Engineer: The target is a histidine kinase-like ATPase domain-containing protein from Nocardiopsis, possibly just one domain of it.

Target sequence: MNPNRLWTHRLYPGELPRLSAVRRDLRTDLDGLDDETVDTLVLCGSELFANCVKYTASGHDGGVVRTLWQADDHTLTLGFTDDGLGGTVPALPRTRSTTQWQQAEDQRGLLMIEELSTAWGYSPLCPFGDIGTHTWATFTLTH

Starting minibinder sequence: SEEERRRRRERLLRSLAEYLQEARELGVDPEFLDEMREEAEAVDSLLVIAGYVAVAEDIVAAAQQ

Analyst: All the structures and binding effects here are computed, and none has been measured.

Engineer: What does E57R do, in the binder's third helix?

Analyst: It leaves predicted binding about the same. Glu57 has no steady contact with the target, while arginine hydrogen-bonds to the target's Ser123 and the backbone of Pro124. Those bonds may only repay the cost of restraining a flexible side chain. The starting design remains the baseline.

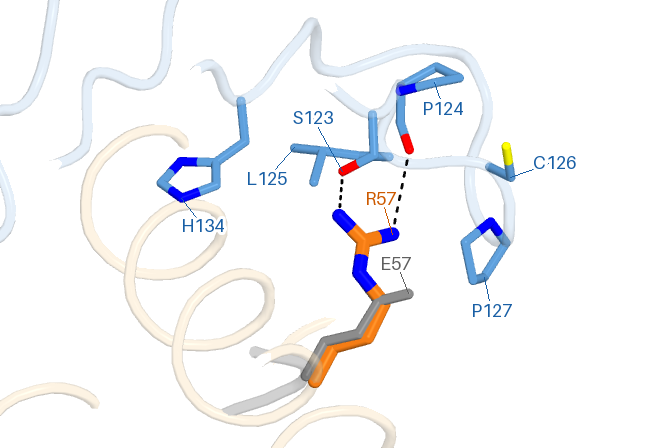
E57R near the target's Ser123 and Pro124, with the old side chain gray, the new one orange and target residues blue. Throughout, dashed lines are the polar contacts of just the one model drawn; a bond that most other predictions lack is treated as absent in the text.

Engineer: And L47F, in the same helix?

Analyst: That mutant is a poorer predicted binder. Leu47 rests against the target's Gly63, Val64, Val65, Thr81 and Asp82. Phenylalanine keeps Val65 and Asp82 but exchanges the rest for Asp83 and Ile131, suggesting that a flat ring cannot settle where leucine does.

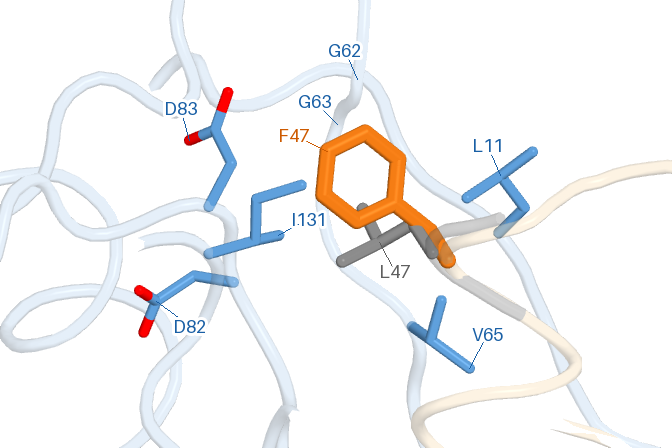
L47F with the target's Gly63, Val65, Asp83 and Ile131.

Engineer: How does G51Q fare, one turn along?

Analyst: It is a far poorer predicted binder. Gly51 only grazes the target's Thr67 and Thr81, and the mutant has no reliable modelled placement. The helix probably lies too close to the target's strands here to admit glutamine.

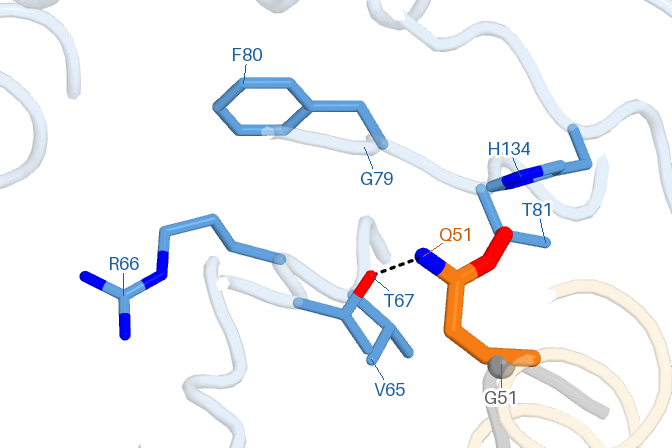
G51Q with the target's Val65, Thr67 and Thr81.

Engineer: What about F32R, in the second helix?

Analyst: Predicted binding weakens. Phe32 lies against the target's Arg5, Leu6 and Trp69, whereas arginine touches only Asn4. The likely cost is the loss of a ring covering the nonpolar surfaces of Leu6 and Trp69.

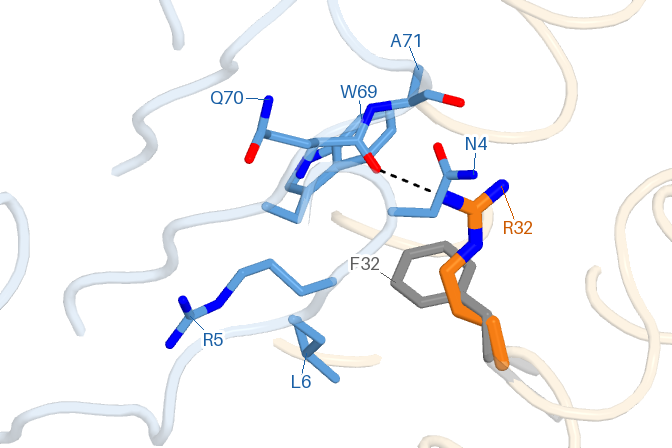
F32R with the target's Asn4, Arg5, Leu6 and Trp69.

Engineer: What happens with R11E/Y52F/D58E together?

Analyst: Predicted binding is essentially unchanged. In the first helix, Glu11 touches the target's Phe128 as arginine did. Phe52 still meets the target's Leu6 and His9 but gives up the hydrogen bond to His9, which gains bonds from the binder's Glu39. Glu58 keeps aspartate's bond to the target's His134 and trades contact with Trp69 for packing and a bond with Trp136. Gains and losses could be cancelling, and none of these mutations is kept.

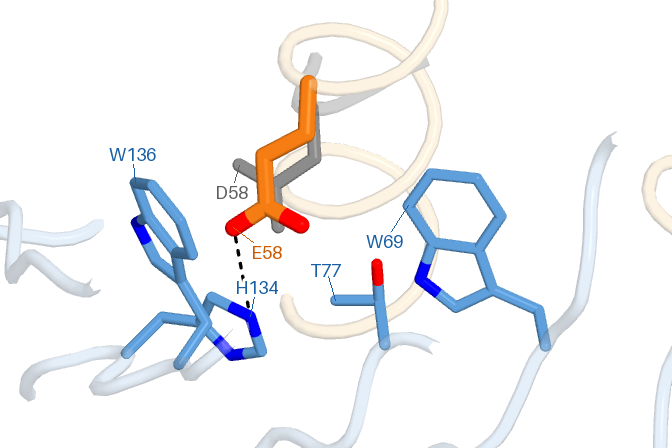
D58E with the target's Trp69, His134 and Trp136.

Engineer: What does L47R give?

Analyst: A poorer predicted binder. Arginine forms a salt bridge with the target's Asp83 and a hydrogen bond to the Gly63 backbone, but loses leucine's packing against Val64, Thr81 and Asp82. As with phenylalanine, the new contacts apparently cannot replace a compact nonpolar fit.

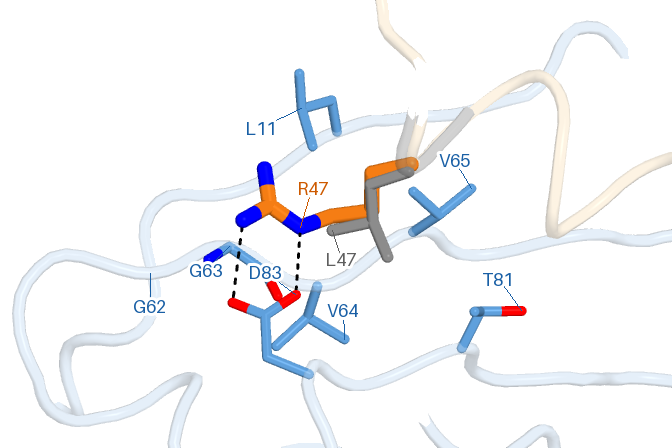
L47R with the target's Gly63, Val65 and Asp83.

Engineer: How about V43E, in the loop before the third helix?

Analyst: This is a better predicted binder, and it becomes the baseline. Val43 just brushes the target's His9, and glutamate has no steady contact. Elsewhere, the binder's Leu47 shifts from the target's Thr81 and Asp82 to Leu11, its Val55 gains Leu6, and its Tyr52 now bonds to His9 by way of the backbone. The contacts offer no clear explanation, though an exposed loop may simply suit a charged residue.

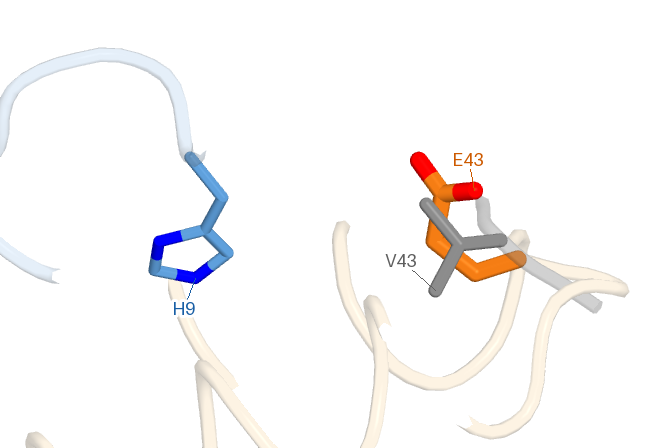
V43E near the target's His9.

Engineer: With Glu43 in place, what does V55A do?

Analyst: It makes a poorer predicted binder. Val55, on the third helix, nestles against the target's Leu6, Thr67 and Trp69. Alanine hardly reaches them, probably leaving this largely nonpolar site underfilled.

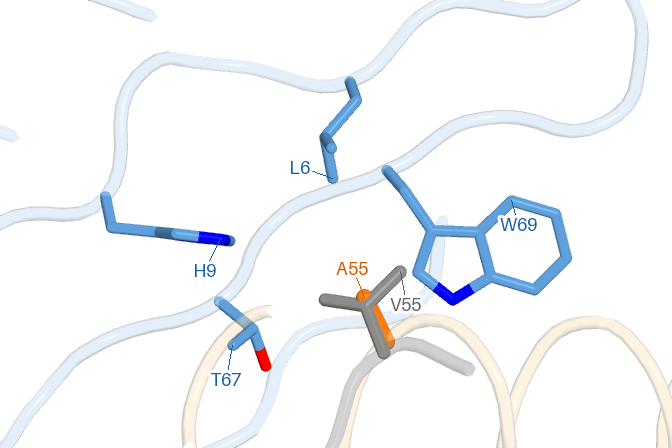
V55A with the target's Leu6, Thr67 and Trp69.

Engineer: And V55I?

Analyst: That one is a far poorer predicted binder. Isoleucine touches the same target residues as valine, but the binder's Phe32 loses the target's Arg5, and its Tyr52 loses both Leu6 and the bond to His9. The extra carbon may push neighbouring parts of the interface out of position.

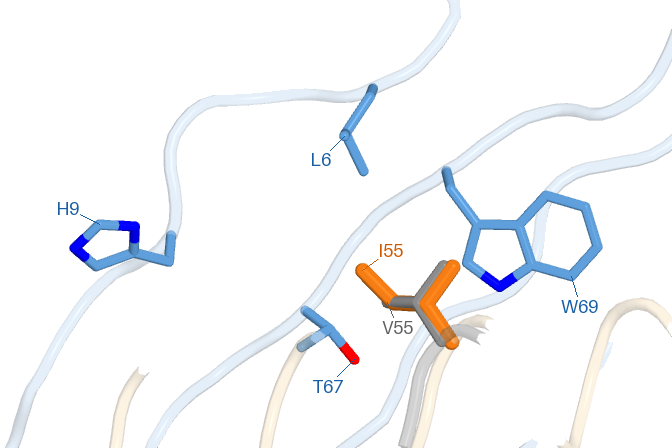
V55I with the target's Leu6, His9, Thr67 and Trp69.

Engineer: What comes of Y52L, also on the third helix?

Analyst: Predicted binding drops. Tyr52 spans the target's Leu6 and His9, with a backbone hydrogen bond to His9, while leucine retains only the packing against His9. Since phenylalanine kept both packing contacts in the earlier triple mutant, the ring may matter more than the hydroxyl.

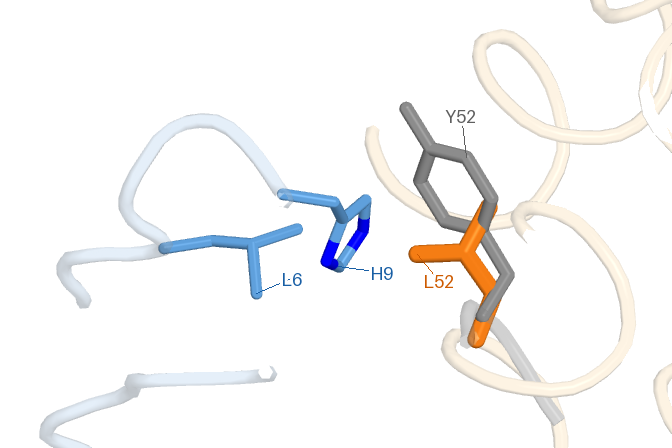
Y52L with the target's Leu6 and His9.

Engineer: Further along that helix, how does I59E do?

Analyst: The mutant is a far poorer predicted binder. Ile59 lies against the target's Trp69, and glutamate replaces that packing with a hydrogen bond. The binder's Phe32 and Tyr52 also lose the target's Arg5 and Leu6, respectively. One bond probably cannot pay for putting a charge beside a broad nonpolar ring.

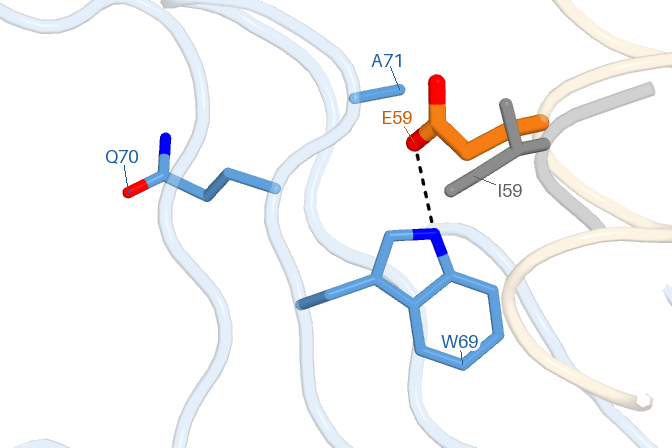
I59E beside the target's Trp69.

Engineer: What is the result of S15F/L47Q/V53A?

Analyst: Together they give a poorer predicted binder. In the first helix, Ser15 skims the target's Cys126 and Pro127, while phenylalanine packs against them and Ile131. In the third, Gln47 keeps the target's Leu11 and adds Asp83 but loses Gly63, Val64 and Val65, and Ala53 gives up valine's contact with Leu125. The decline fits the other Leu47 replacements, but no single mutation can be blamed.

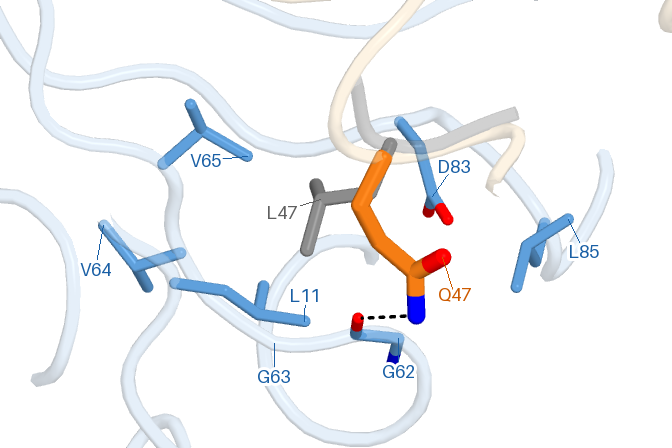
L47Q with the target's Leu11, Gly63, Val65 and Asp83.

Engineer: What about D58M, on the third helix?

Analyst: It is a better predicted binder and takes over as the baseline. Asp58 touches the target's Trp69 and hydrogen-bonds to His134. Methionine gives up that bond and packs against Trp69, Thr77 and Trp136, while the binder's Leu47 moves back from Leu11 to Thr81 and Asp82. A flexible, uncharged side chain seems well suited to the two tryptophans. Glutamate also reached Trp136 without a predicted gain, though it came with other mutations.

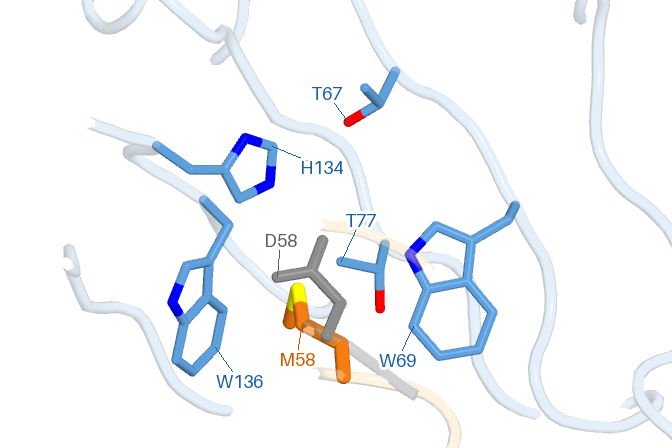
D58M with the target's Trp69, Thr77, His134 and Trp136.

Engineer: On that baseline, how does G51D fare?

Analyst: It is a poorer predicted binder. Where glycine makes only glancing contact, aspartate packs against the target's Val65, Thr67 and Thr81 and hydrogen-bonds to both threonines. However, the binder's Arg11 loses a salt bridge to the target's Asp130, its Leu47 loses Val64, and its Tyr52 loses packing with His9. As with glutamine, added bulk here probably disturbs how the helix sits.

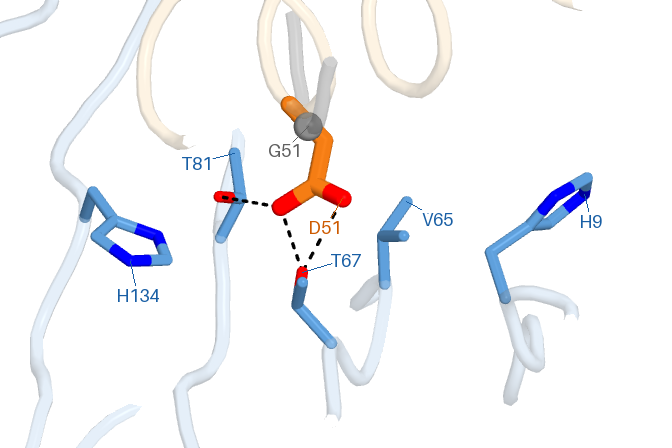
G51D with the target's Val65, Thr67 and Thr81.

Engineer: And the combination L12N/M36R/A62W?

Analyst: This mutant is a better predicted binder, so all three mutations join the baseline. Asn12 in the first helix and Arg36 in the second keep their predecessors' contacts with the target's Ile131 and Leu6, respectively. Near the end of the third helix, Ala62 scarcely meets the target's Ala71, whereas tryptophan spreads over Met1, Asn2, Pro3, Trp69 and Ala71.

The binder's Gly27 and Asp29 also gain backbone hydrogen bonds with the target's Met1, although some contacts go, including the salt bridge from the binder's Arg8 to the target's Asp130. The large ring may help hold the target's N-terminal segment, but its contribution cannot be separated from the other two mutations.

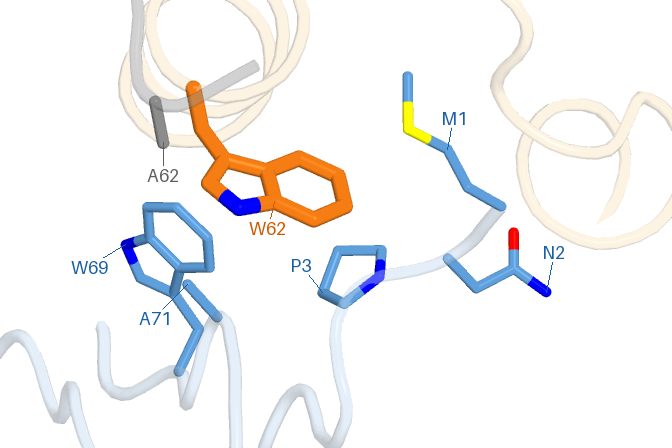
A62W with the target's Met1, Asn2, Pro3, Trp69 and Ala71.

Engineer: What does A54P do to that design?

Analyst: It lowers predicted binding. Proline touches the target's Leu125 and His134 just as alanine does, but the binder's Asn12, Met58 and Trp62 lose the target's Ile131, Thr77 and Trp69, respectively. Proline cannot donate a backbone hydrogen bond and probably distorts the third helix.

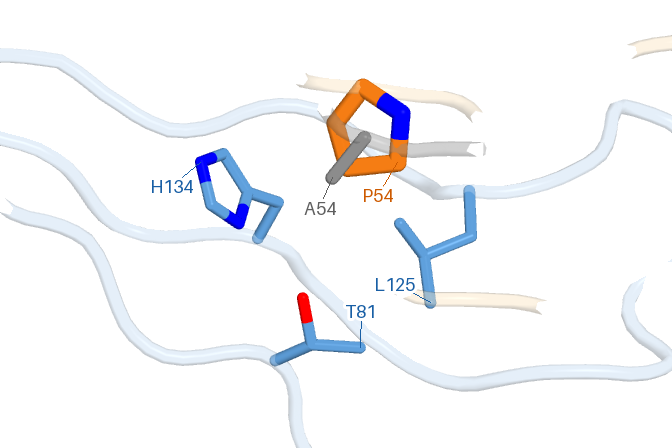
A54P with the target's Leu125 and His134.

Engineer: How about D29S, in the loop before the second helix?

Analyst: It is an equally good predicted binder, or nearly so, and Asp29 stays. Serine loses aspartate's contacts with the target's Asn2 but keeps the backbone-to-backbone hydrogen bond with Met1. That bond needs no particular side chain, which may explain the tolerance.

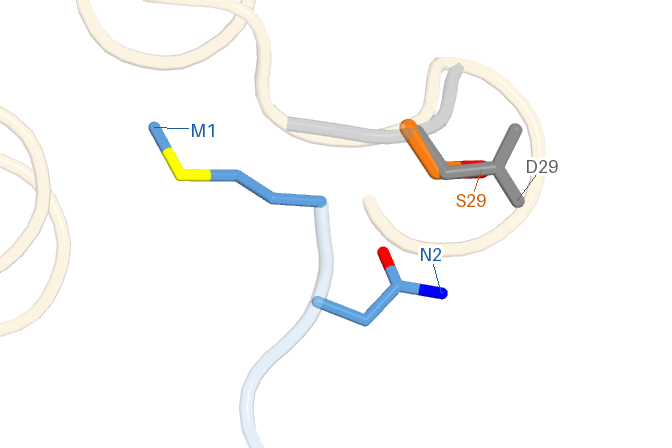
D29S with the target's Met1 and Asn2.

Engineer: And V55M?

Analyst: The result is a poorer predicted binder. In this baseline, Val55 contacts the target's Leu6, His9, Thr67 and Trp69, and methionine loses the latter two. With alanine and isoleucine also falling short, the site appears to favor valine's particular size and shape.

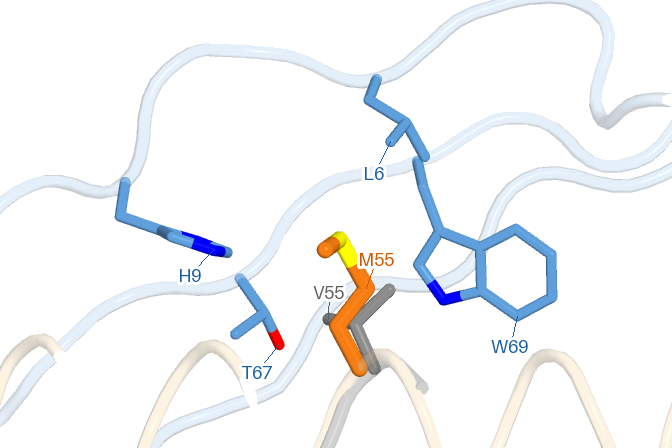
V55M with the target's Leu6, His9, Thr67 and Trp69.

Engineer: Which design comes out best overall?

Analyst: The one carrying L12N/M36R/V43E/D58M/A62W. It is a far better predicted binder than the start, and its interface is modelled with confidence.

Final sequence: SEEERRRRRERNLRSLAEYLQEARELGVDPEFLDERREEAEAEDSLLVIAGYVAVAEMIVAWAQQ

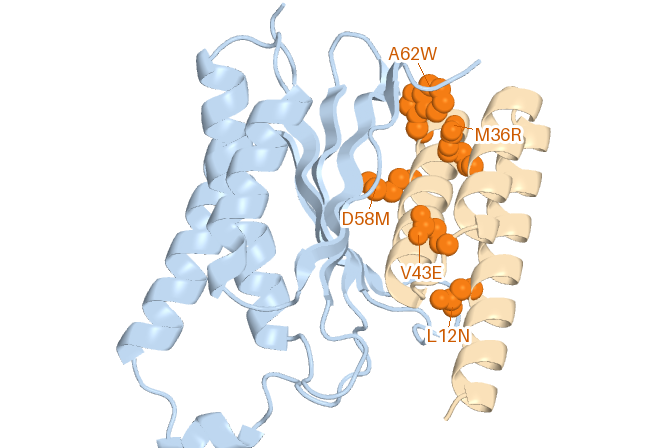
The final complex, with the target pale blue, the binder pale orange and side chains that differ from the start as orange spheres.

Engineer: What does this target want from a binder?

Analyst: The predictions favor a mostly nonpolar helix face laid closely across the target's strands. On the binder's third helix, that means leucine at 47 against the target's Gly63 and Val65, glycine at 51, an aromatic ring at 52 beside His9, and alanine at 54 against Leu125 and His134. Around the target's Trp69, they favor valine at binder position 55, methionine at 58 reaching Trp136, and isoleucine at 59.

Away from that core, they favor phenylalanine over arginine at binder position 32 and glutamate over valine at 43. Tryptophan at 62 covers the target's N-terminal segment, though it is supported only in combination with the binder's Asn12 and Arg36. Positions 29 and 57 appear more forgiving.

The predictions argue against added bulk at 51, resizing Val55, proline at 54, and trading nonpolar packing for a charge at 32, 47 or 59. On this surface, a new hydrogen bond or salt bridge is not expected to make up for a disturbed fit.